Engineer: The target is the flagellar protein FliL from Methylococcaceae, with this sequence: MGKVRIVLVALCLWAGSSAGLANEGGGGGEEGGMEYLPLEAVLVNLAGKRHYLRADIQLLVESKEDADKIKAHMPLIRHTLIMLFSNRDPAEIAAVAEREKLRQSALEQITASLEQVGADHGLEDLFFTDFMVQ

The starting minibinder is: QPPLEGVDEDDFESAEELIEYLKEEMPDAEEGSYEDGEDTYVSIKDEYNFFLVQIKKDGSFILNYFPLKNQ

This is the structural model for those sequences.
């Protein structure tokens, strides 16, 4: 009886841990849980004349406490994003594969910027919720 | 150049005066500017210091200082 219950609990924890912890960010609003932090829209000029990018971004952070730390560094984060996105080729950045590369670069560069200033941040991931090239 | 601590935007009458002071104290700094929303930002960065001067439409300004932890 006890051994079978232990095995079932471990299996459930294994499956639940992988899925539950990975998906906890969707539940936002509980203290100590993962938090989505929406950024104000990022608007930049692209290469050439009258070409613009608007990116709506959410950060996934390990906790509400980490989200508050990230908010304290918002000017640094926005600088990083604006430098990354500005003056790119509009035709290239409109491609889906290029958007995914940009998402990964944004996550990497924000993380590097926060570490360079010694910020303890808990940044897990970055998502585009809108991405408009004009 | 060691970290440039203790700079207070309240000691300056304008964003231009603050920016000039930072450039004089950090002669090797990289300088840039960009717009974000309705505000203009001036970045001034060297090996030890990263300053962002936020300049609002009404001419008021805020200094953001990010000392760099590079060894």
């Amino acid at each position: 009886m006890g051994k079978v219950r232990i095995v079932l609990v471990a299996l459930c924890l294994w499956a639940g841990s992988s899925a539950g912890l990975a998906n906890e960010g969707g539940g936002g609003g509980e203290e100590g849980g993962m938090e989505y932090l929406p950024l104000e829209a990022v608007l930049v000029n692209l290469a050439g004349k009258r070409h613009y990018l608007r990116a709506d971004i959410q950060l996934l952070v390990e906790s509400k406490e980490d989200a508050d730390k990230i908010k304290a560094h918002m000017p640094l984060i926005r600088h990083t994003l604006i430098m990354l996105f500005s003056n790119r080729d509009p035709a290239e950045i409109a491609a889906v594969a290029e958007r995914e590369k940009l998402r990964q670069s944004a996550l990497e560069q924000i993380t590097a910027s926060l570490e360079q200033v010694g910020a303890d941040h808990g940044l897990e991931d970055l998502f585009f919720t809108d991405f408009m090239v004009q | 150049q060691p970290p440039l601590e203790g700079v207070d935007e309240d000691d300056f009458e304008s964003a231009e005066e603050l920016i000039e002071y930072l450039k004089e104290e950090m002669p090797d700094a990289e300088e840039g500017s960009y717009e974000d929303g309705e505000d203009t930002y001036v970045s001034i960065k060297d090996e030890y210091n990263f300053f962002l001067v936020q300049i609002k439409k009404d001419g008021s300004f805020i200094l953001n200082y990010f000392p760099l932890k590079n060894q």

Analyst: All the structures and outcomes here are computed predictions, judged at the binding interface, rather than measurements.

Engineer: With D36E and N70Q, how does the binder compare with the starting design?

Analyst: It is predicted to bind far worse. The binder's strand residue Asp36 lies against the target's Arg78 and Ile82, forming a salt bridge with the arginine. The longer glutamate keeps the bridge and hydrogen-bonds to the target's Leu43 backbone, but no longer packs against Arg78. Gln70 loses a faint contact with the target's Gln116, and the binder's Lys69 stops packing there. New contacts appear elsewhere too, so the size of the drop is hard to explain.

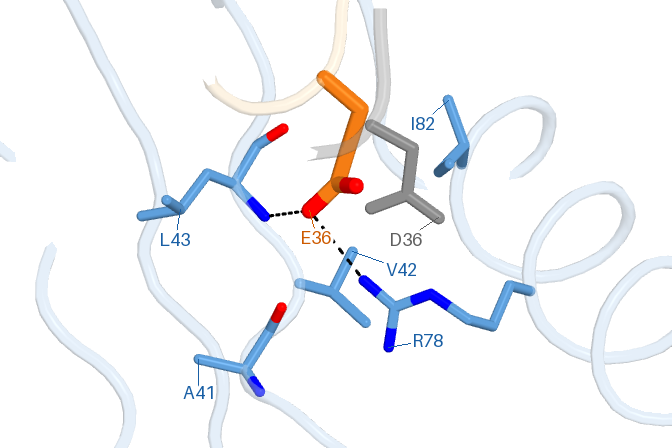
D36E near the target's Leu43, Arg78 and Ile82, with the old side chain gray, the new one orange and target residues blue. Here and below, any dashes link polar atoms that lie close in one sampled model; the text counts only contacts that most of the models share.

Engineer: If I introduce L52T and N64Y into the starting design, does binding go down?

Analyst: Yes, predicted binding drops sharply, and no reliable complex emerges. The binder's Leu52 and Asn64, on neighboring strands, both rest on the target's helical Pro75, and Leu52 also meets His79. A small, polar threonine may cover that surface poorly, though either change could be responsible.

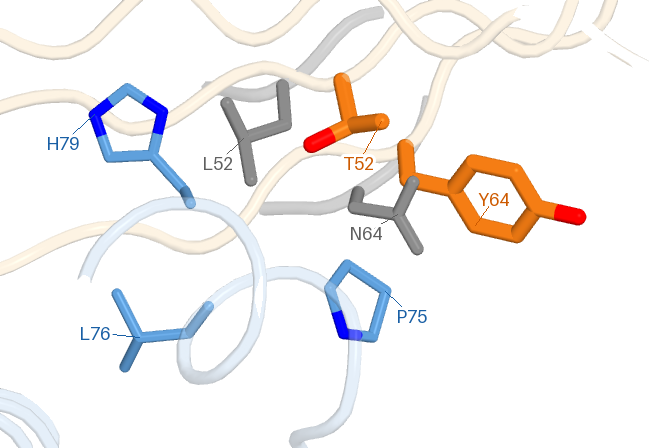
L52T and N64Y by the target's Pro75, Leu76 and His79.

Engineer: Do F50L and K69L help or hurt?

Analyst: They help in the prediction, giving the best design so far. On the binder's third strand, Leu50 keeps the phenylalanine's contact with the target's His79 but gives up Leu76. In the binder's tail, Leu69 keeps the backbone hydrogen bond to the target's Gln116 and still lies against Gln116 and Gly118, losing Val117. Lysine made no salt bridge there, so an uncharged side chain may suit the spot, but the contacts show no obvious gain.

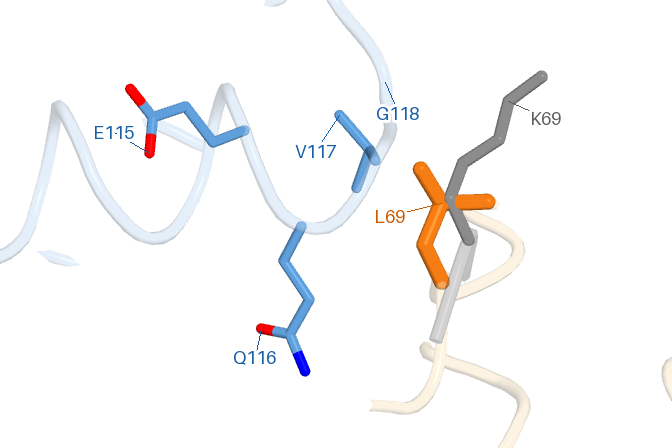
K69L beside the target's Gln116, Val117 and Gly118.

Engineer: Carrying both forward, does adding D36E and P67Y raise, lower or preserve binding?

Analyst: It lowers predicted binding greatly, leaving no dependable pose. Glutamate again lengthens the binder's link to the target's Arg78. The binder's Pro67 only grazes the target's Gln116 and Val117, but proline restricts the backbone and may help position the tail. Either change could be at fault.

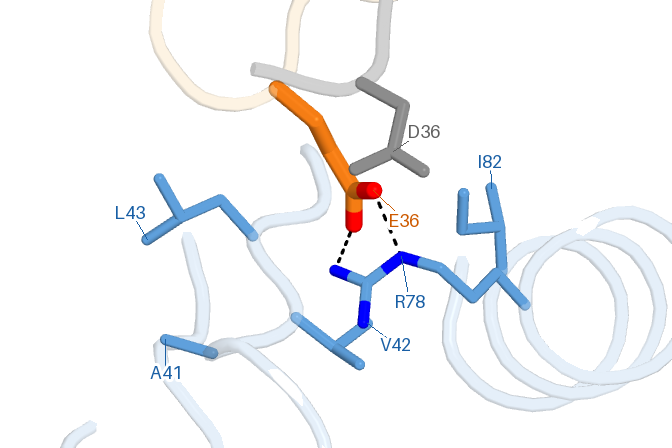
D36E with the target's Leu43, Arg78 and Ile82.

Engineer: How does a mutant with F66M and L68I compare with the best design so far?

Analyst: Its modelled binding is far worse. The binder's Phe66, on the fourth strand, spans the target's His73, Leu76 and Val117, and methionine loses His73. The binder's Ile68 only brushes the target's Gln116, where leucine packed. The pose shifts, and Leu69 stops packing on Gln116 too. A flat ring may bridge these target helices better than a flexible chain.

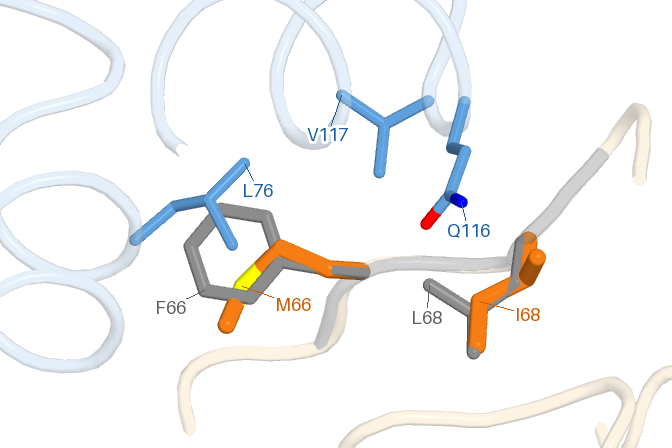
F66M and L68I near the target's Leu76, Gln116 and Val117, with the old binder laid onto the new pose.

Engineer: If I make Y21F and F66E instead, does binding fall?

Analyst: Yes, it is expected to fall steeply, and the binder has no trustworthy placement. Its helical Tyr21 has no stable contact with the target. F66E, however, puts a charge against the target's hydrophobic Leu76 and Val117, which makes it the likelier cause.

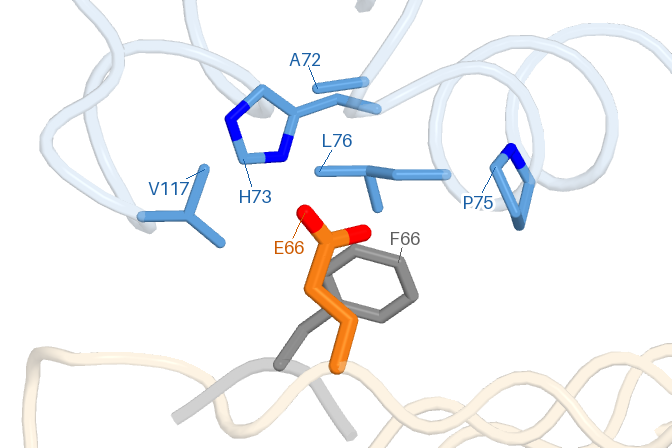
F66E among the target's His73, Pro75, Leu76 and Val117.

Engineer: Are G32N and N64H a help or a hindrance?

Analyst: A predicted help, and this mutant becomes the best design so far. Gly32, on the binder's first strand, had no lasting target contact, whereas asparagine reaches the target's Met83. His64 stays on the target's Pro75, where a ring may fit well against the proline. Either change or both could supply the gain.

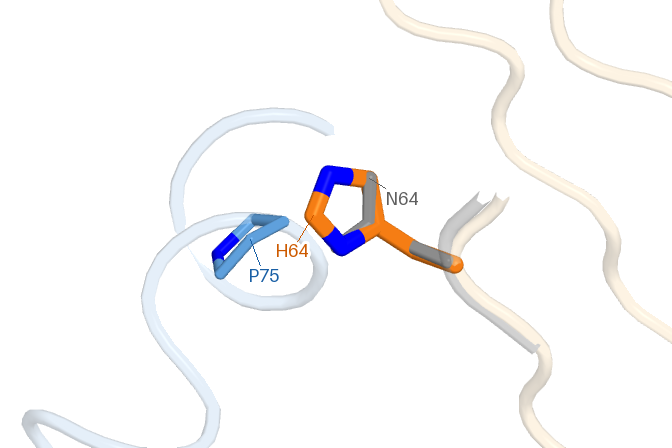
N64H against the target's Pro75.

Engineer: Keeping those, do Y34F and L68I strengthen, weaken or preserve binding?

Analyst: They weaken predicted binding a great deal. Phe34, on the binder's first strand, covers the target's His79, Ile82 and Met83 just as tyrosine did, so its contacts reveal no cost for the missing hydroxyl. Ile68 again draws back from the target's Gln116, and the binder's Leu50 loses the target's His79. These losses may contribute, but hardly explain so large a drop.

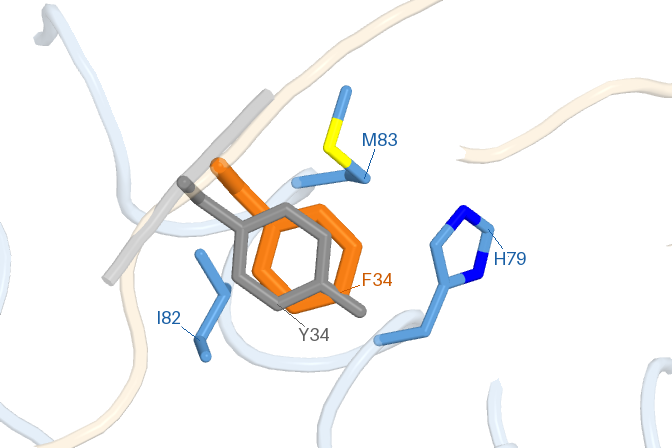
Y34F over the target's His79, Ile82 and Met83.

Engineer: How does the binder fare with L50T and L52V?

Analyst: Far worse than the best design so far, with no credible complex predicted. Both binder leucines lie against the target's His79, and Leu52 also covers Pro75. Threonine and valine are shorter, so together they may leave the center of the interface underfilled.

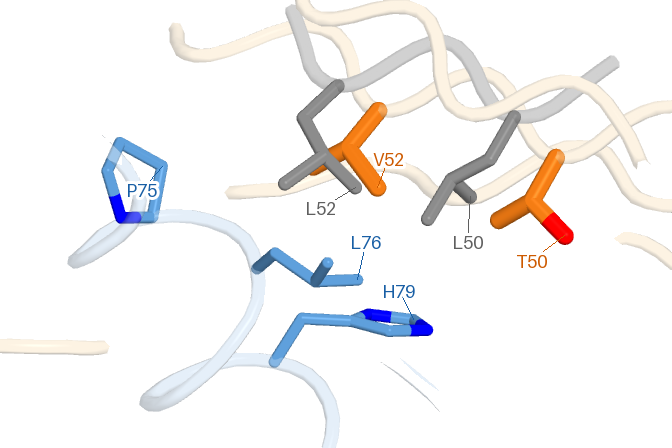
L52V and L50T near the target's Pro75, Leu76 and His79.

Engineer: Does binding go down if I introduce Y34F and L50S?

Analyst: Yes, computed binding drops heavily, and the pose becomes uncertain. Both binder positions normally touch the target's His79. Serine removes most of leucine's hydrophobic surface, a plausible cost, but Y34F was also in an earlier weakened mutant and may share the blame.

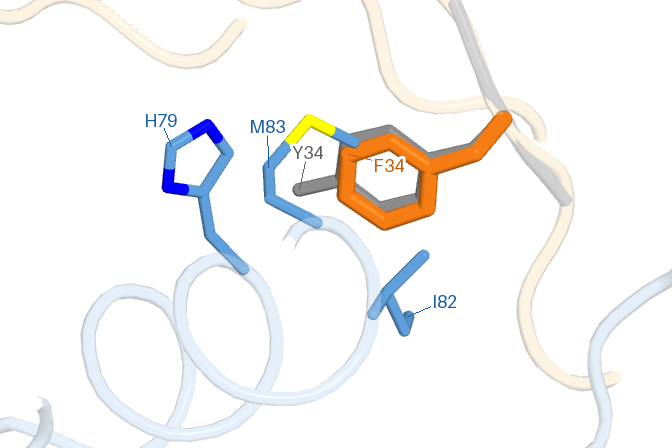
Y34F by the target's His79, Ile82 and Met83, with the mutant laid onto the earlier design's pose.

Engineer: Do Y34V and D36Y help or hurt?

Analyst: They are predicted to hurt badly, and no convincing pose remains. Valine is probably too small to span the target's His79, Ile82 and Met83. Tyrosine at binder position 36 cannot form the salt bridge with the target's Arg78, so moving the ring along the strand seems no substitute for the original pair.

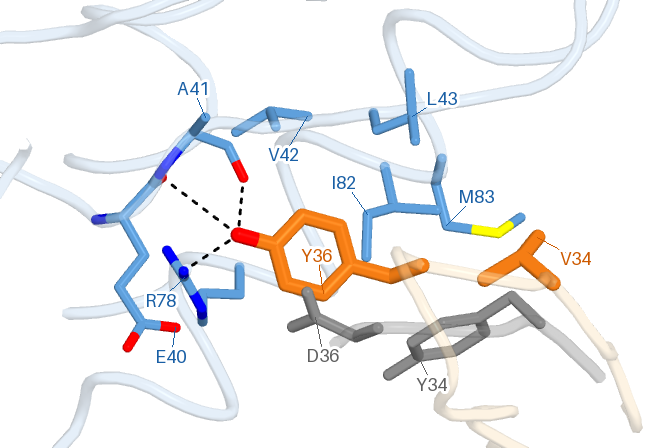
D36Y and Y34V facing the target's Arg78, Ile82 and Met83.

Engineer: Would Y34S with H64W raise, lower or preserve binding?

Analyst: Lower it, by a wide predicted margin. The binder's Ser34 hydrogen-bonds to the target's His79 and touches Ile82 but loses Met83, while Trp64 stays on the target's Pro75. The pose shifts, bringing the binder's Tyr41 and Ser43 onto that helix. Meanwhile its Asp36, Leu50 and Leu69 lose their packing with the target's Arg78, His79 and Gln116, respectively. The new contacts apparently cannot replace the old fit.

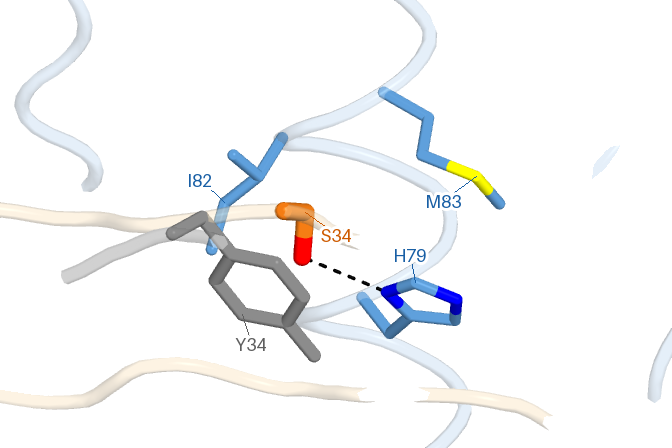
Y34S beside the target's His79, Ile82 and Met83.

Engineer: Following P3Y and L68F, how does binding compare with the best design so far?

Analyst: It is predicted to be better, so this mutant takes that place. Binder position 3 makes no persistent target contact either way, while Phe68 covers the target's Val117 as well as Gln116. As the pose shifts, the binder's Tyr34 hydrogen-bonds to the target's His79, and its Asn70 to the backbone of the target's Glu115 and Gln116. The binder's Phe66 gives up Val117, and its Leu69 stops packing on Gln116. The larger ring plausibly reseats the tail, though P3Y may contribute indirectly.

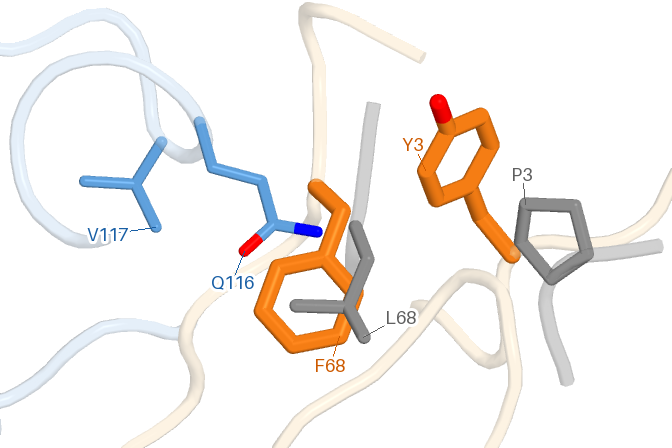
L68F and P3Y, with the target's Gln116 and Val117.

Engineer: If I add E9N and H64Y to that design, does binding go down?

Analyst: No, it holds about steady in the prediction, and neither change is kept. The binder's loop residue Glu9 loses its salt bridge with the target's Arg5, suggesting that bridge is dispensable. Tyr64 keeps the target's Pro75 but loses Val7, which histidine touches in the current pose. The binder shifts, and its Ser43 replaces Tyr34 in hydrogen-bonding to the target's His79. Since tyrosine is tolerated here, L52T looks the likelier problem in the earlier mutant with N64Y.

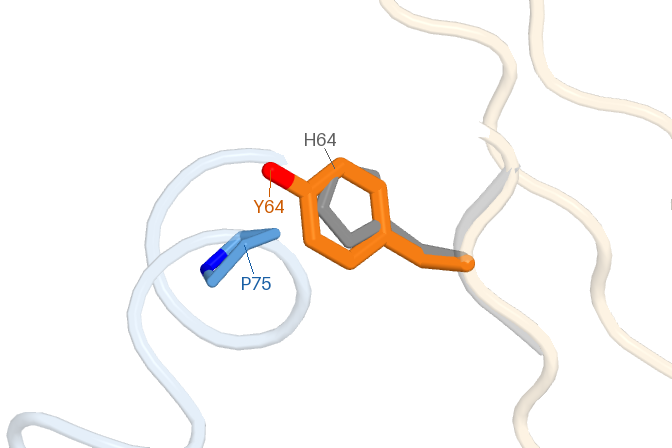
H64Y at the target's Pro75, with the old binder laid onto the new pose.

Engineer: Are H64L and F66Q helpful or harmful?

Analyst: Very harmful to modelled binding. The binder's Leu64 retains the target's Pro75 and loses Val7. Phe66 had been resting on the target's Pro75 and Leu76, but glutamine finds no stable contact, and the binder adopts a different pose. Again, this patch seems to favor a hydrophobic ring at 66.

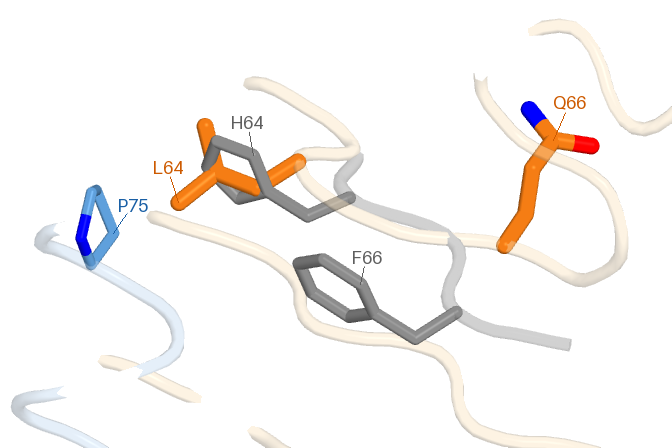
H64L and F66Q near the target's Pro75, with the old binder laid onto the new pose.

Engineer: Do E9Q and L69I raise, lower or preserve binding?

Analyst: They roughly preserve predicted binding, so the best design so far stands. The binder's Gln9 loses the salt bridge to the target's Arg5, again at little apparent cost. In a shifted pose, Ile69 keeps the backbone hydrogen bond to the target's Gln116 and the contact with Val117, and adds Gly118. A backbone bond needs no particular side chain, which may explain the tolerance.

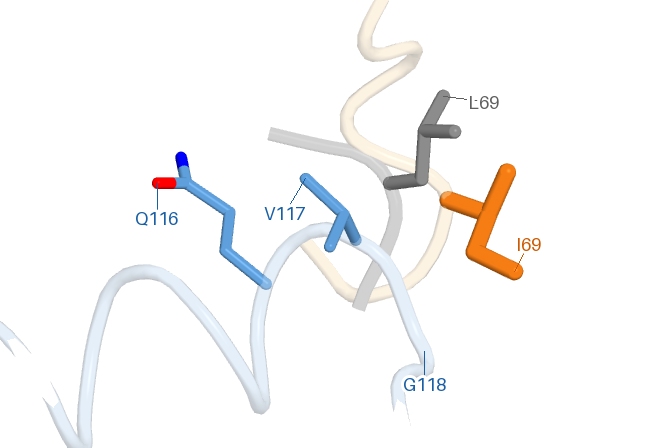
L69I along the target's Gln116, Val117 and Gly118.

Engineer: With L52I and F68I, how does the binder compare with the best design so far?

Analyst: It is expected to bind comparably, and the changes are not carried forward. The binder's Ile52 keeps the target's His79 but loses Pro75, and Ile68 only skims the target's Gln116. The pose shifts, the binder's Asn70 loses its backbone bond to Gln116, and its Ser43 takes over Tyr34's hydrogen bond to His79. The contacts don't explain why these losses cost so little, but Ile68 is evidently tolerable in some settings.

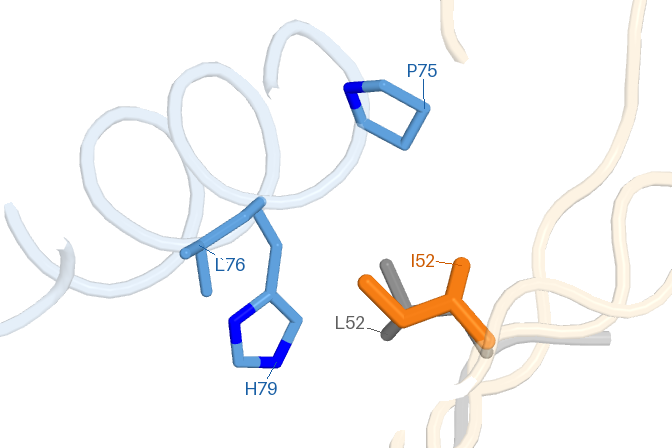
L52I near the target's Pro75, Leu76 and His79.

Engineer: Which design is best overall?

Analyst: The one carrying P3Y, G32N, F50L, N64H, L68F and K69L. It has a confidently modelled interface and is predicted to bind far better than the starting design: QPYLEGVDEDDFESAEELIEYLKEEMPDAEENSYEDGEDTYVSIKDEYNLFLVQIKKDGSFILHYFPFLNQ

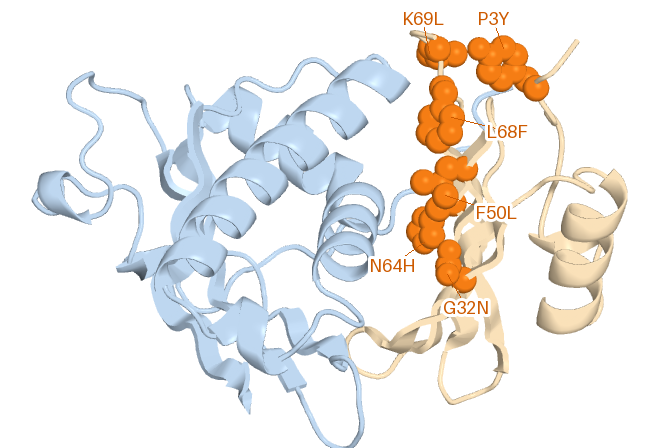
The whole final complex, with the target pale blue, the binder pale orange and side chains that differ from the start as orange spheres.

Engineer: What does this target want from a binder?

Analyst: The predictions favor a strand surface fitted to the target's helix from Pro75 to Met83. On the binder, that means tyrosine at 34 over His79, Ile82 and Met83, a short acidic residue at 36 for Arg78, and phenylalanine at 66 on Pro75 and Leu76. Positions 50 and 52 suit leucine-sized hydrophobic side chains, 64 accepts histidine or tyrosine, and asparagine at 32 extends the contact to Met83.

They also favor a tail hydrogen-bonded to the target's backbone at Glu115 and Gln116, with phenylalanine at 68 and leucine or isoleucine at 69, although the ring at 68 is not essential. The binder's charge at 9 appears optional.

The predictions argue against shortening 50 or 52, making 66 polar or flexible, or replacing Tyr34 or Asp36, even conservatively. Because every mutant carries paired changes, these preferences for individual positions remain inferences.